# Mutating a minibinder against a core-binding domain protein

The target is a core-binding (CB) domain-containing protein from Actinomycetes.

Target sequence: MFVAMVEGWETQQRARFLKADTIAARVALVRRLVEFSNQYPWQWRPAEVEAFFDHLRSGPRPIVVSTARGYQTTLRLFMEYVTDARYSWPMVCHQRFGQAPSQIFHEANTIVHVTEYEGQPHRRPLTYDEVQALFDAADARVGVIRSRGARVRWPRCGTPRC

Starting binder sequence: MEDLDYFLRNIYKKIARLAAAGDKDMAEVAEKIEELLDAIKNGGLEDILRAAKESAPVAEKYKESNKLAKNLHQNVRNAVRELEELQ

Co-folded model of the target and the binder:
Amino acid sequence: MFVAMVEGWETQQRARFLKADTIAARVALVRRLVEFSNQYPWQWRPAEVEAFFDHLRSGPRPIVVSTARGYQTTLRLFMEYVTDARYSWPMVCHQRFGQAPSQIFHEANTIVHVTEYEGQPHRRPLTYDEVQALFDAADARVGVIRSRGARVRWPRCGTPRC
Amino acid sequence: MEDLDYFLRNIYKKIARLAAAGDKDMAEVAEKIEELLDAIKNGGLEDILRAAKESAPVAEKYKESNKLAKNLHQNVRNAVRELEELQ
Repeated sequence: MFVAMVEGWETQQRARFLKADTIAARVALVRRLVEFSNQYPWQWRPAEVEAFFDHLRSGPRPIVVSTARGYQTTLRLFMEYVTDARYSWPMVCHQRFGQAPSQIFHEANTIVHVTEYEGQPHRRPLTYDEVQALFDAADARVGVIRSRGARVRWPRCGTPRC
Repeated sequence: MEDLDYFLRNIYKKIARLAAAGDKDMAEVAEKIEELLDAIKNGGLEDILRAAKESAPVAEKYKESNKLAKNLHQNVRNAVRELEELQ
């Protein structure tokens, strides 16, 4: 099943005209997480990906933030593929193993793409309550709000250090 | 079987390293993985099922004290279930 998942994802990416080297690098990263976790993708939970990135930053040559962001994007896209009901993987995994793949990245464990802004502050984005008010139209049941620690911060390029 | 072979080869490297470092519990587990890998390479479905059934209780014995044994047990049990449905 895992081999078939990977082959299907390679086919999806080729259909979008991604280069072969890009596809191979993405697949290699998925395999690295399988090898690190000793688990198949349908067995992964957020803890596995959190441990993986903690491992990558703790080695003798820790990865830089831009590389880590690229890895998180790649793994998130893989999880979007295997959780997409159009590809049958959730159904097949549930039938065979009693568990389906789920998205393992969320606001609290993903590197925020922000421009650092000195000054702090206060030029901050909206408060927790203000964010709720603005995004309520999206049926606010999305975890946007309980993300006090997990919610993204969207810096704006201002003065400081952008 | 490609999935099981891939998983077993990767986890075996880690378990065998612990066994070589003196972990006797993981040496017992490594021996079962070796038998299962041999069955995948050289045997038929019946041989693979037998080796998987023999590996499951050894992995289960250590699953609460070693995460590698826990991960092995989970996937060996899944393999036994799938192989029994093919038989």

Every structure and binding outcome described here is a computational prediction, not a measurement.

## D3I/K67N

What happens when the binder takes D3I in helix 1 and K67N in helix 4?

Prediction: The effect is strongly negative, and the starting design remains the running best. Binder D3 hydrogen-bonds to the backbone of target M1, F2 and V3, which an isoleucine side chain cannot do, while K67 only grazes target E48. Losing D3 is the likelier cause, although the variant cannot be placed reliably on the target.

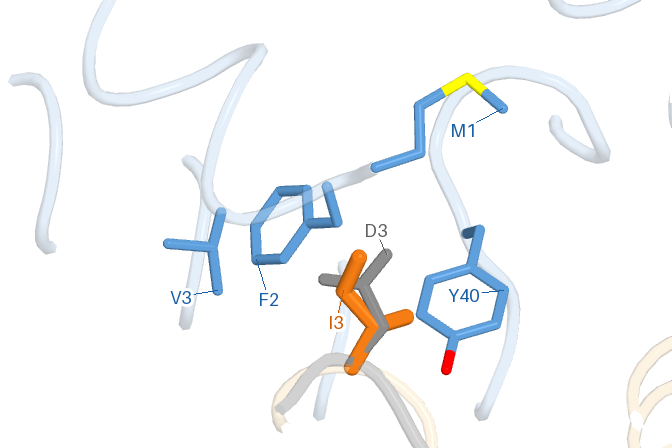
D3I overlaid on the earlier pose, with the old side chain gray, the new one orange and target M1, F2, V3 and Y40 blue. In every panel, a dashed line is a polar contact in that particular model; the text counts only contacts that most of the models share.

## F7M/A69V

How does the binder fare with F7M in helix 1 and A69V in helix 4?

Prediction: It is far less likely to bind, by the model, so the pair is dropped. Binder F7 rests against target N38 and Y40, whereas A69 has no lasting target contact. No dependable complex emerges. Methionine might fit differently, or the branched valine might disturb its helix.

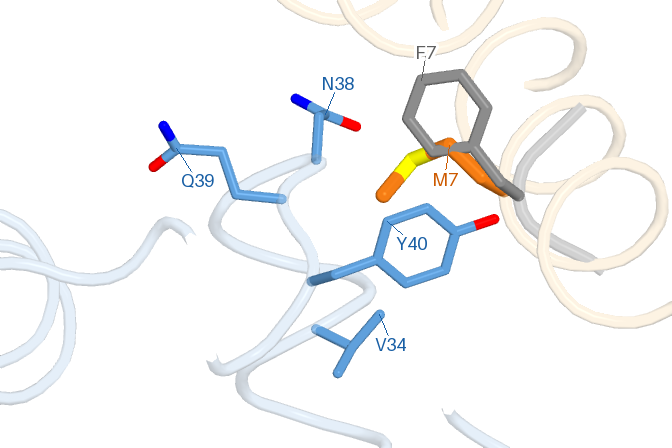
F7M overlaid on the earlier pose, beside target V34, N38, Q39 and Y40.

## K32R/L86Q

What follows from K32R in helix 2 together with L86Q in helix 4?

Prediction: The effect is positive, making this the running best. Neither position engages the target steadily before or after. Binder Q74 gains a contact with target Q43, but the contacts offer no direct explanation for the benefit.

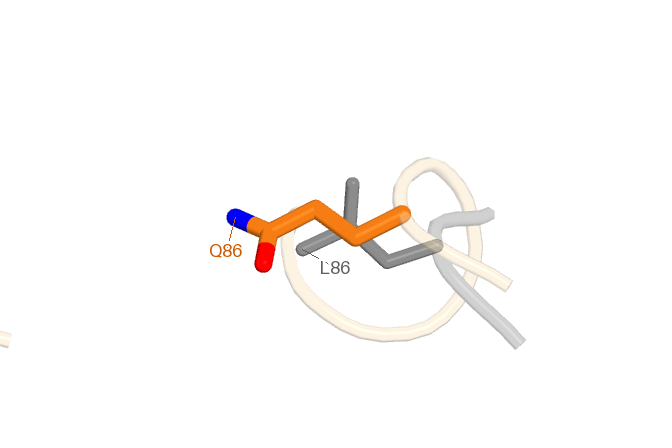
L86Q, with no target residue near enough to draw.

## F7K/E85A

Do F7K in helix 1 and E85A in helix 4 help or hurt?

Prediction: Modelled binding becomes far less likely, and neither is kept. Lysine puts a charge where binder F7 meets target N38 and Y40, and alanine removes the salt bridge from E85 to target R96. Either could explain why the variant finds no convincing placement.

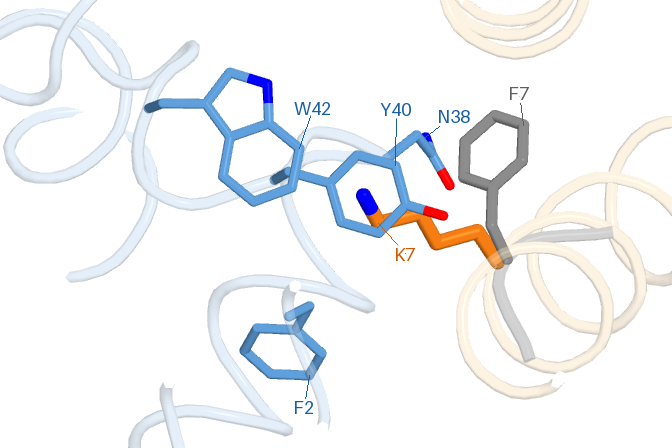
F7K overlaid on the earlier pose, near target F2, N38, Y40 and W42.

## F7M/D25E

What if F7M is paired with D25E in helix 2?

Prediction: This variant is more likely to bind, by the model, and both mutations carry forward. Binder M7 keeps the contacts with target N38 and Y40 and adds Q39, perhaps because its flexible chain follows that loop. Position 25 has no steady partner either way.

Binder N71, Q74 and N75 gain hydrogen bonds to target N38, Q39 and the N38 backbone, respectively. Bonds from binder D3 and N71 to the backbones of target V3 and S37 disappear, as does binder Q74's contact with target Q43. Since methionine is tolerated here, A69V becomes the likelier culprit in F7M/A69V.

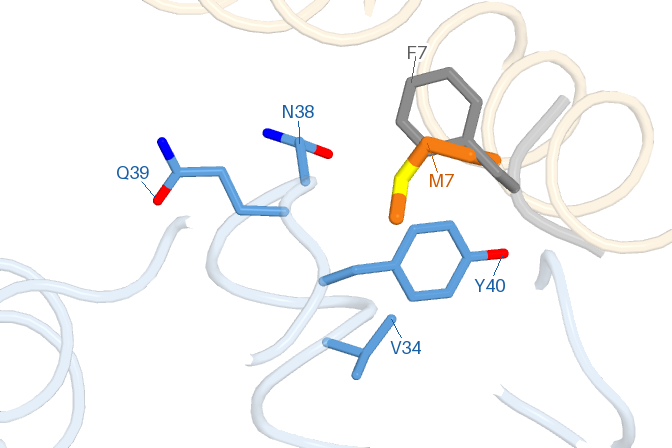
F7M beside target V34, N38, Q39 and Y40.

## N78Y

What does N78Y do on its own in helix 4?

Prediction: Its effect is strongly negative, so N78 stays. Tyrosine retains the contact with target F97, reaches target Q43 and hydrogen-bonds to target Q99, but binder Q74 loses its bond to target Q39. The bulky ring may shift the helix, so added contacts need not mean a better design.

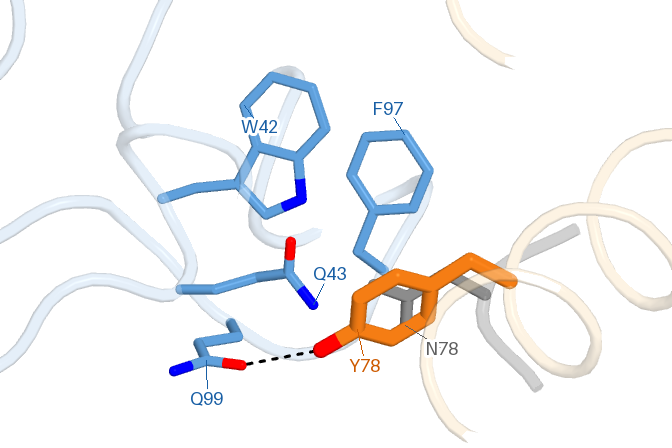
N78Y among target W42, Q43, F97 and Q99.

## E85L

How does E85L, near the end of helix 4, affect the design?

Prediction: The computed effect is positive, and L85 joins the running best. By now binder E85 only brushes target Q95 and R96, so there is no salt bridge to lose. Leucine lies against R96, plausibly using the nonpolar stretch of the arginine side chain.

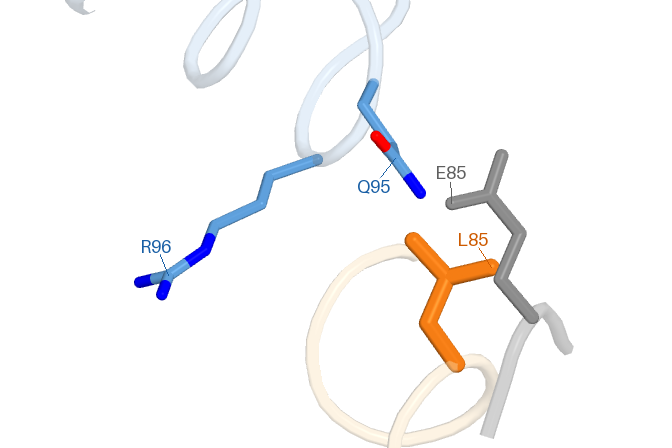
E85L next to target Q95 and R96.

## E2K/Y6W

What comes of placing E2K and Y6W in helix 1?

Prediction: The model makes binding far less likely, and the pair is discarded. Binder Y6 touches and hydrogen-bonds to target E35, while tryptophan touches V34 and E35 without that bond. The larger ring may fit poorly, though the charge reversal at binder position 2 could matter even without a steady target contact.

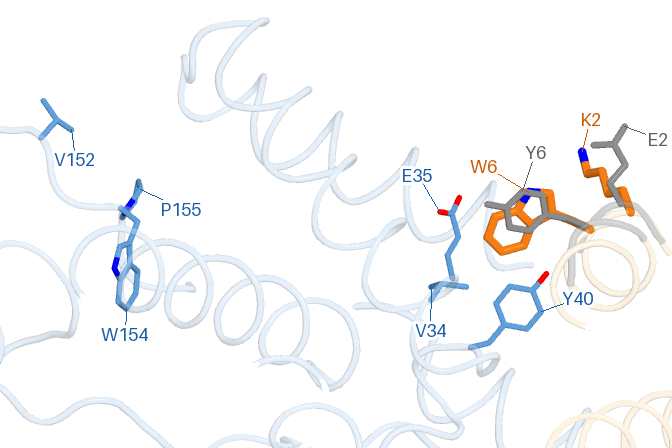
Y6W and E2K, with target V34, E35, Y40 and W154.

## R81D

What is the effect of reversing a helix 4 charge with R81D?

Prediction: It is strongly negative, and R81 is retained. The arginine hydrogen-bonds to the backbone of target Q95 and R96 and leans on F97. Aspartate loses all of this, presumably because it is short and cannot donate those bonds. A new contact between binder Y6 and target Y40 does not compensate.

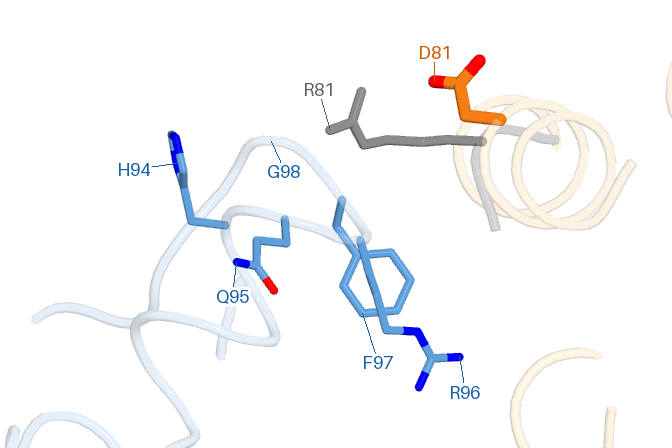
R81D with target Q95, R96 and F97.

## E82I

How does the neighboring mutation E82I turn out?

Prediction: The variant is much less likely to bind, by the model, and is set aside. Binder E82 forms a salt bridge with target R96 and touches F97, but isoleucine holds neither. Unlike E85L, this swap removes a working charge pair, which probably explains the contrast.

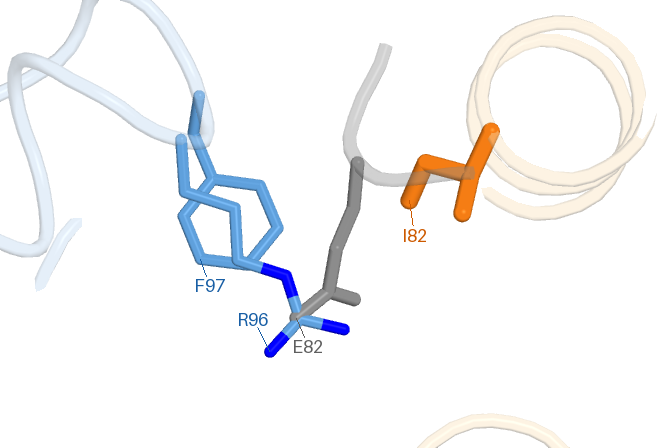
E82I with target R96 and F97.

## M7Q/N78D

What do M7Q in helix 1 and N78D in helix 4 do together?

Prediction: Their effect is strongly negative, leaving the running best unchanged. No reliable complex forms in the model. Glutamine is more polar than the methionine lying along target N38, Q39 and Y40, and aspartate brings a charge beside target F97. Either might be unfavorable.

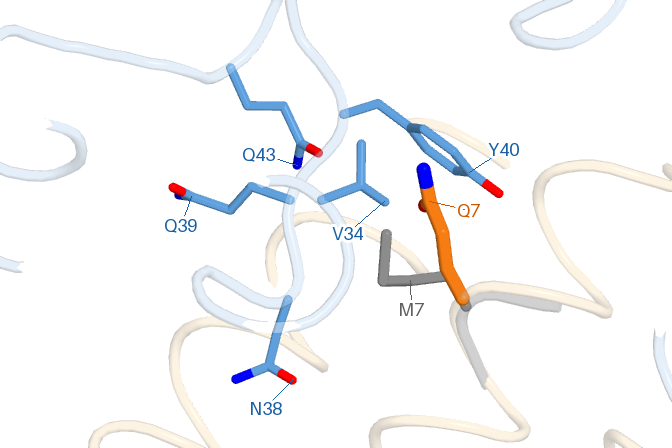
M7Q overlaid on the earlier pose, near target N38, Q39 and Y40.

## Y6Q/E82Q

How does the binder respond to Y6Q in helix 1 and E82Q in helix 4?

Prediction: Binding is expected to be far less likely, so neither is adopted. The binder gives up both the ring against target E35 and the charge paired with target R96. Both losses may contribute, but the variant's placement is too uncertain to reveal new contacts.

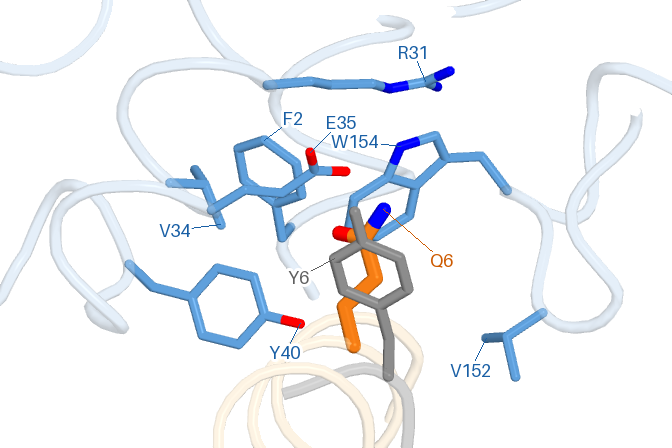
Y6Q overlaid on the earlier pose, near target F2, R31, V34 and E35.

## Y6R/N78D

What results from combining Y6R with N78D?

Prediction: The effect is strongly negative, and the running best stands. Arginine could in principle pair with target E35, the partner of binder Y6, yet no trustworthy bound arrangement appears. Because N78D also alters the residue facing target F97, the blame cannot be assigned.

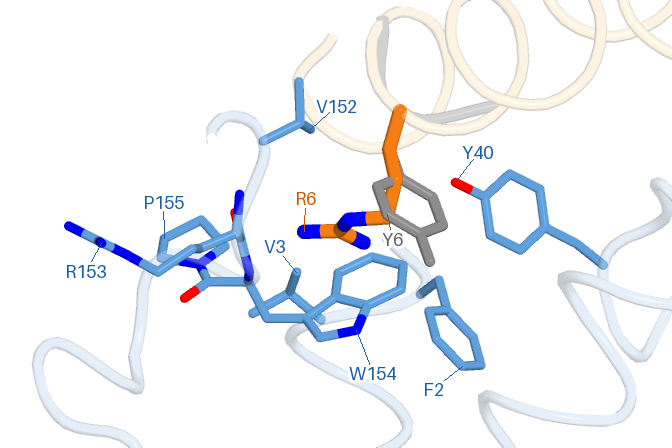
Y6R overlaid on the earlier pose, near target F2, V3, Y40 and W154.

## Y6M/N78D

And if N78D accompanies Y6M?

Prediction: The modelled effect is negative, and the pair is left behind. Binder M6 loses tyrosine's hold on target E35 and merely skims V34. D78 stays against target F97 and adds hydrogen bonds to W42 and Q43. Binder D3 regains its bond to the target V3 backbone but loses its packing against target M1. The missing ring may outweigh the gains.

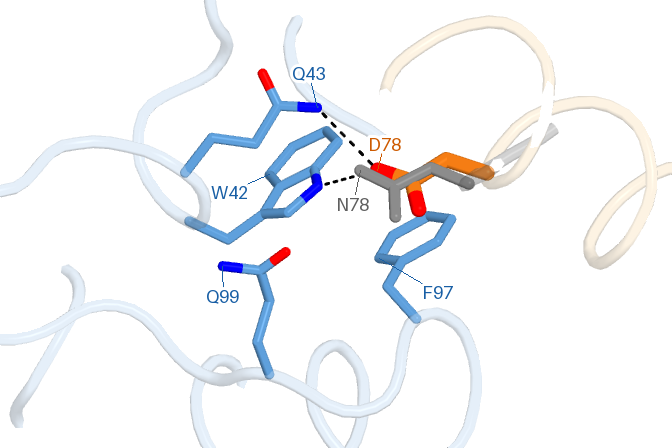
N78D among target W42, Q43, F97 and Q99.

## K70A/N75H

Where do K70A and N75H, both in helix 4, leave the design?

Prediction: It is more likely to bind, by the model, and becomes the running best. Binder H75 preserves asparagine's hydrogen bond to the target N38 backbone and also rests against target Y40. A ring that can hydrogen-bond plausibly suits this spot, though K70A, without any steady target contact, may contribute indirectly.

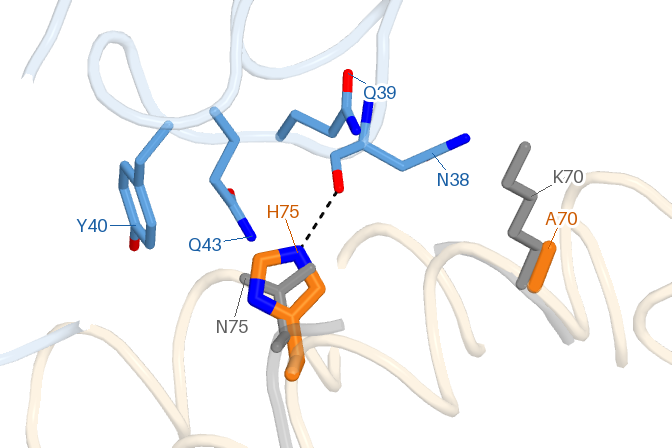
N75H and K70A, with target N38, Q39, Y40 and Q43.

## M1D/Y6F

What happens with M1D at the binder's N-terminus and Y6F in helix 1?

Prediction: The effect is about neutral, and the running best is kept. Binder F6 still lies against target E35 without the hydrogen bond, and position 1 has no regular target partner before or after. This suggests that the ring of Y6 matters more than its hydroxyl.

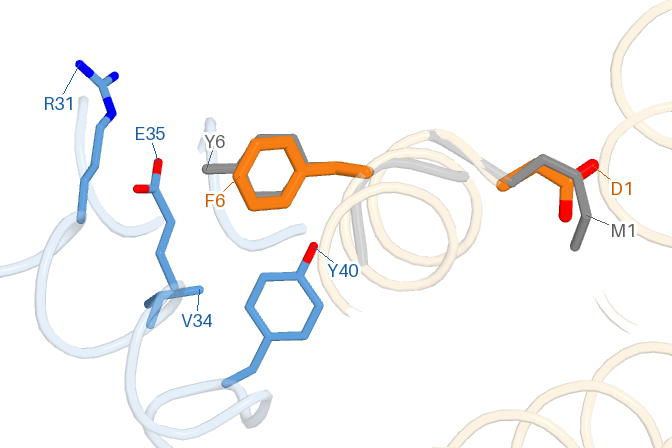
Y6F and M1D, with target R31, V34, E35 and Y40.

## The design and its target

The best design overall carries F7M/D25E/K32R/K70A/N75H/E85L/L86Q and is predicted to be far more likely to bind than the starting design, with a confidently modelled interface.

Final binder sequence: MEDLDYMLRNIYKKIARLAAAGDKEMAEVAERIEELLDAIKNGGLEDILRAAKESAPVAEKYKESNKLAANLHQHVRNAVRELELQQ

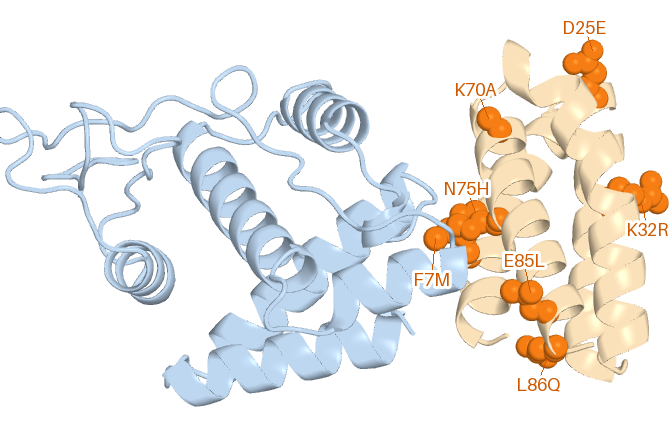
The whole final complex, with the target pale blue, the binder pale orange and side chains that differ from the start as orange spheres.

The predictions favor a binder that surrounds target N38, Q39 and Y40 with helices 1 and 4. In helix 1, they favor D3 bonding to the target's N-terminal backbone, a tyrosine or phenylalanine at position 6 against target E35, and a nonpolar residue such as methionine at position 7. Binder N10, I11 and K14 complete the hold on target N38.

In helix 4, they favor hydrogen bonds from N71, Q74 and H75 to that same loop, and a compact N78 against target F97. Binder R81 supplies a long donor to the backbone of target R96, and E82 pairs with its charge. Leucine is preferred to glutamate at position 85, although its contact does not persist in the final complex.

Single mutations argue against tyrosine at 78, aspartate at 81 and isoleucine at 82. Paired mutations argue, less directly, against losing D3, enlarging or removing the ring at 6, placing lysine or glutamine at 7, and putting valine at 69.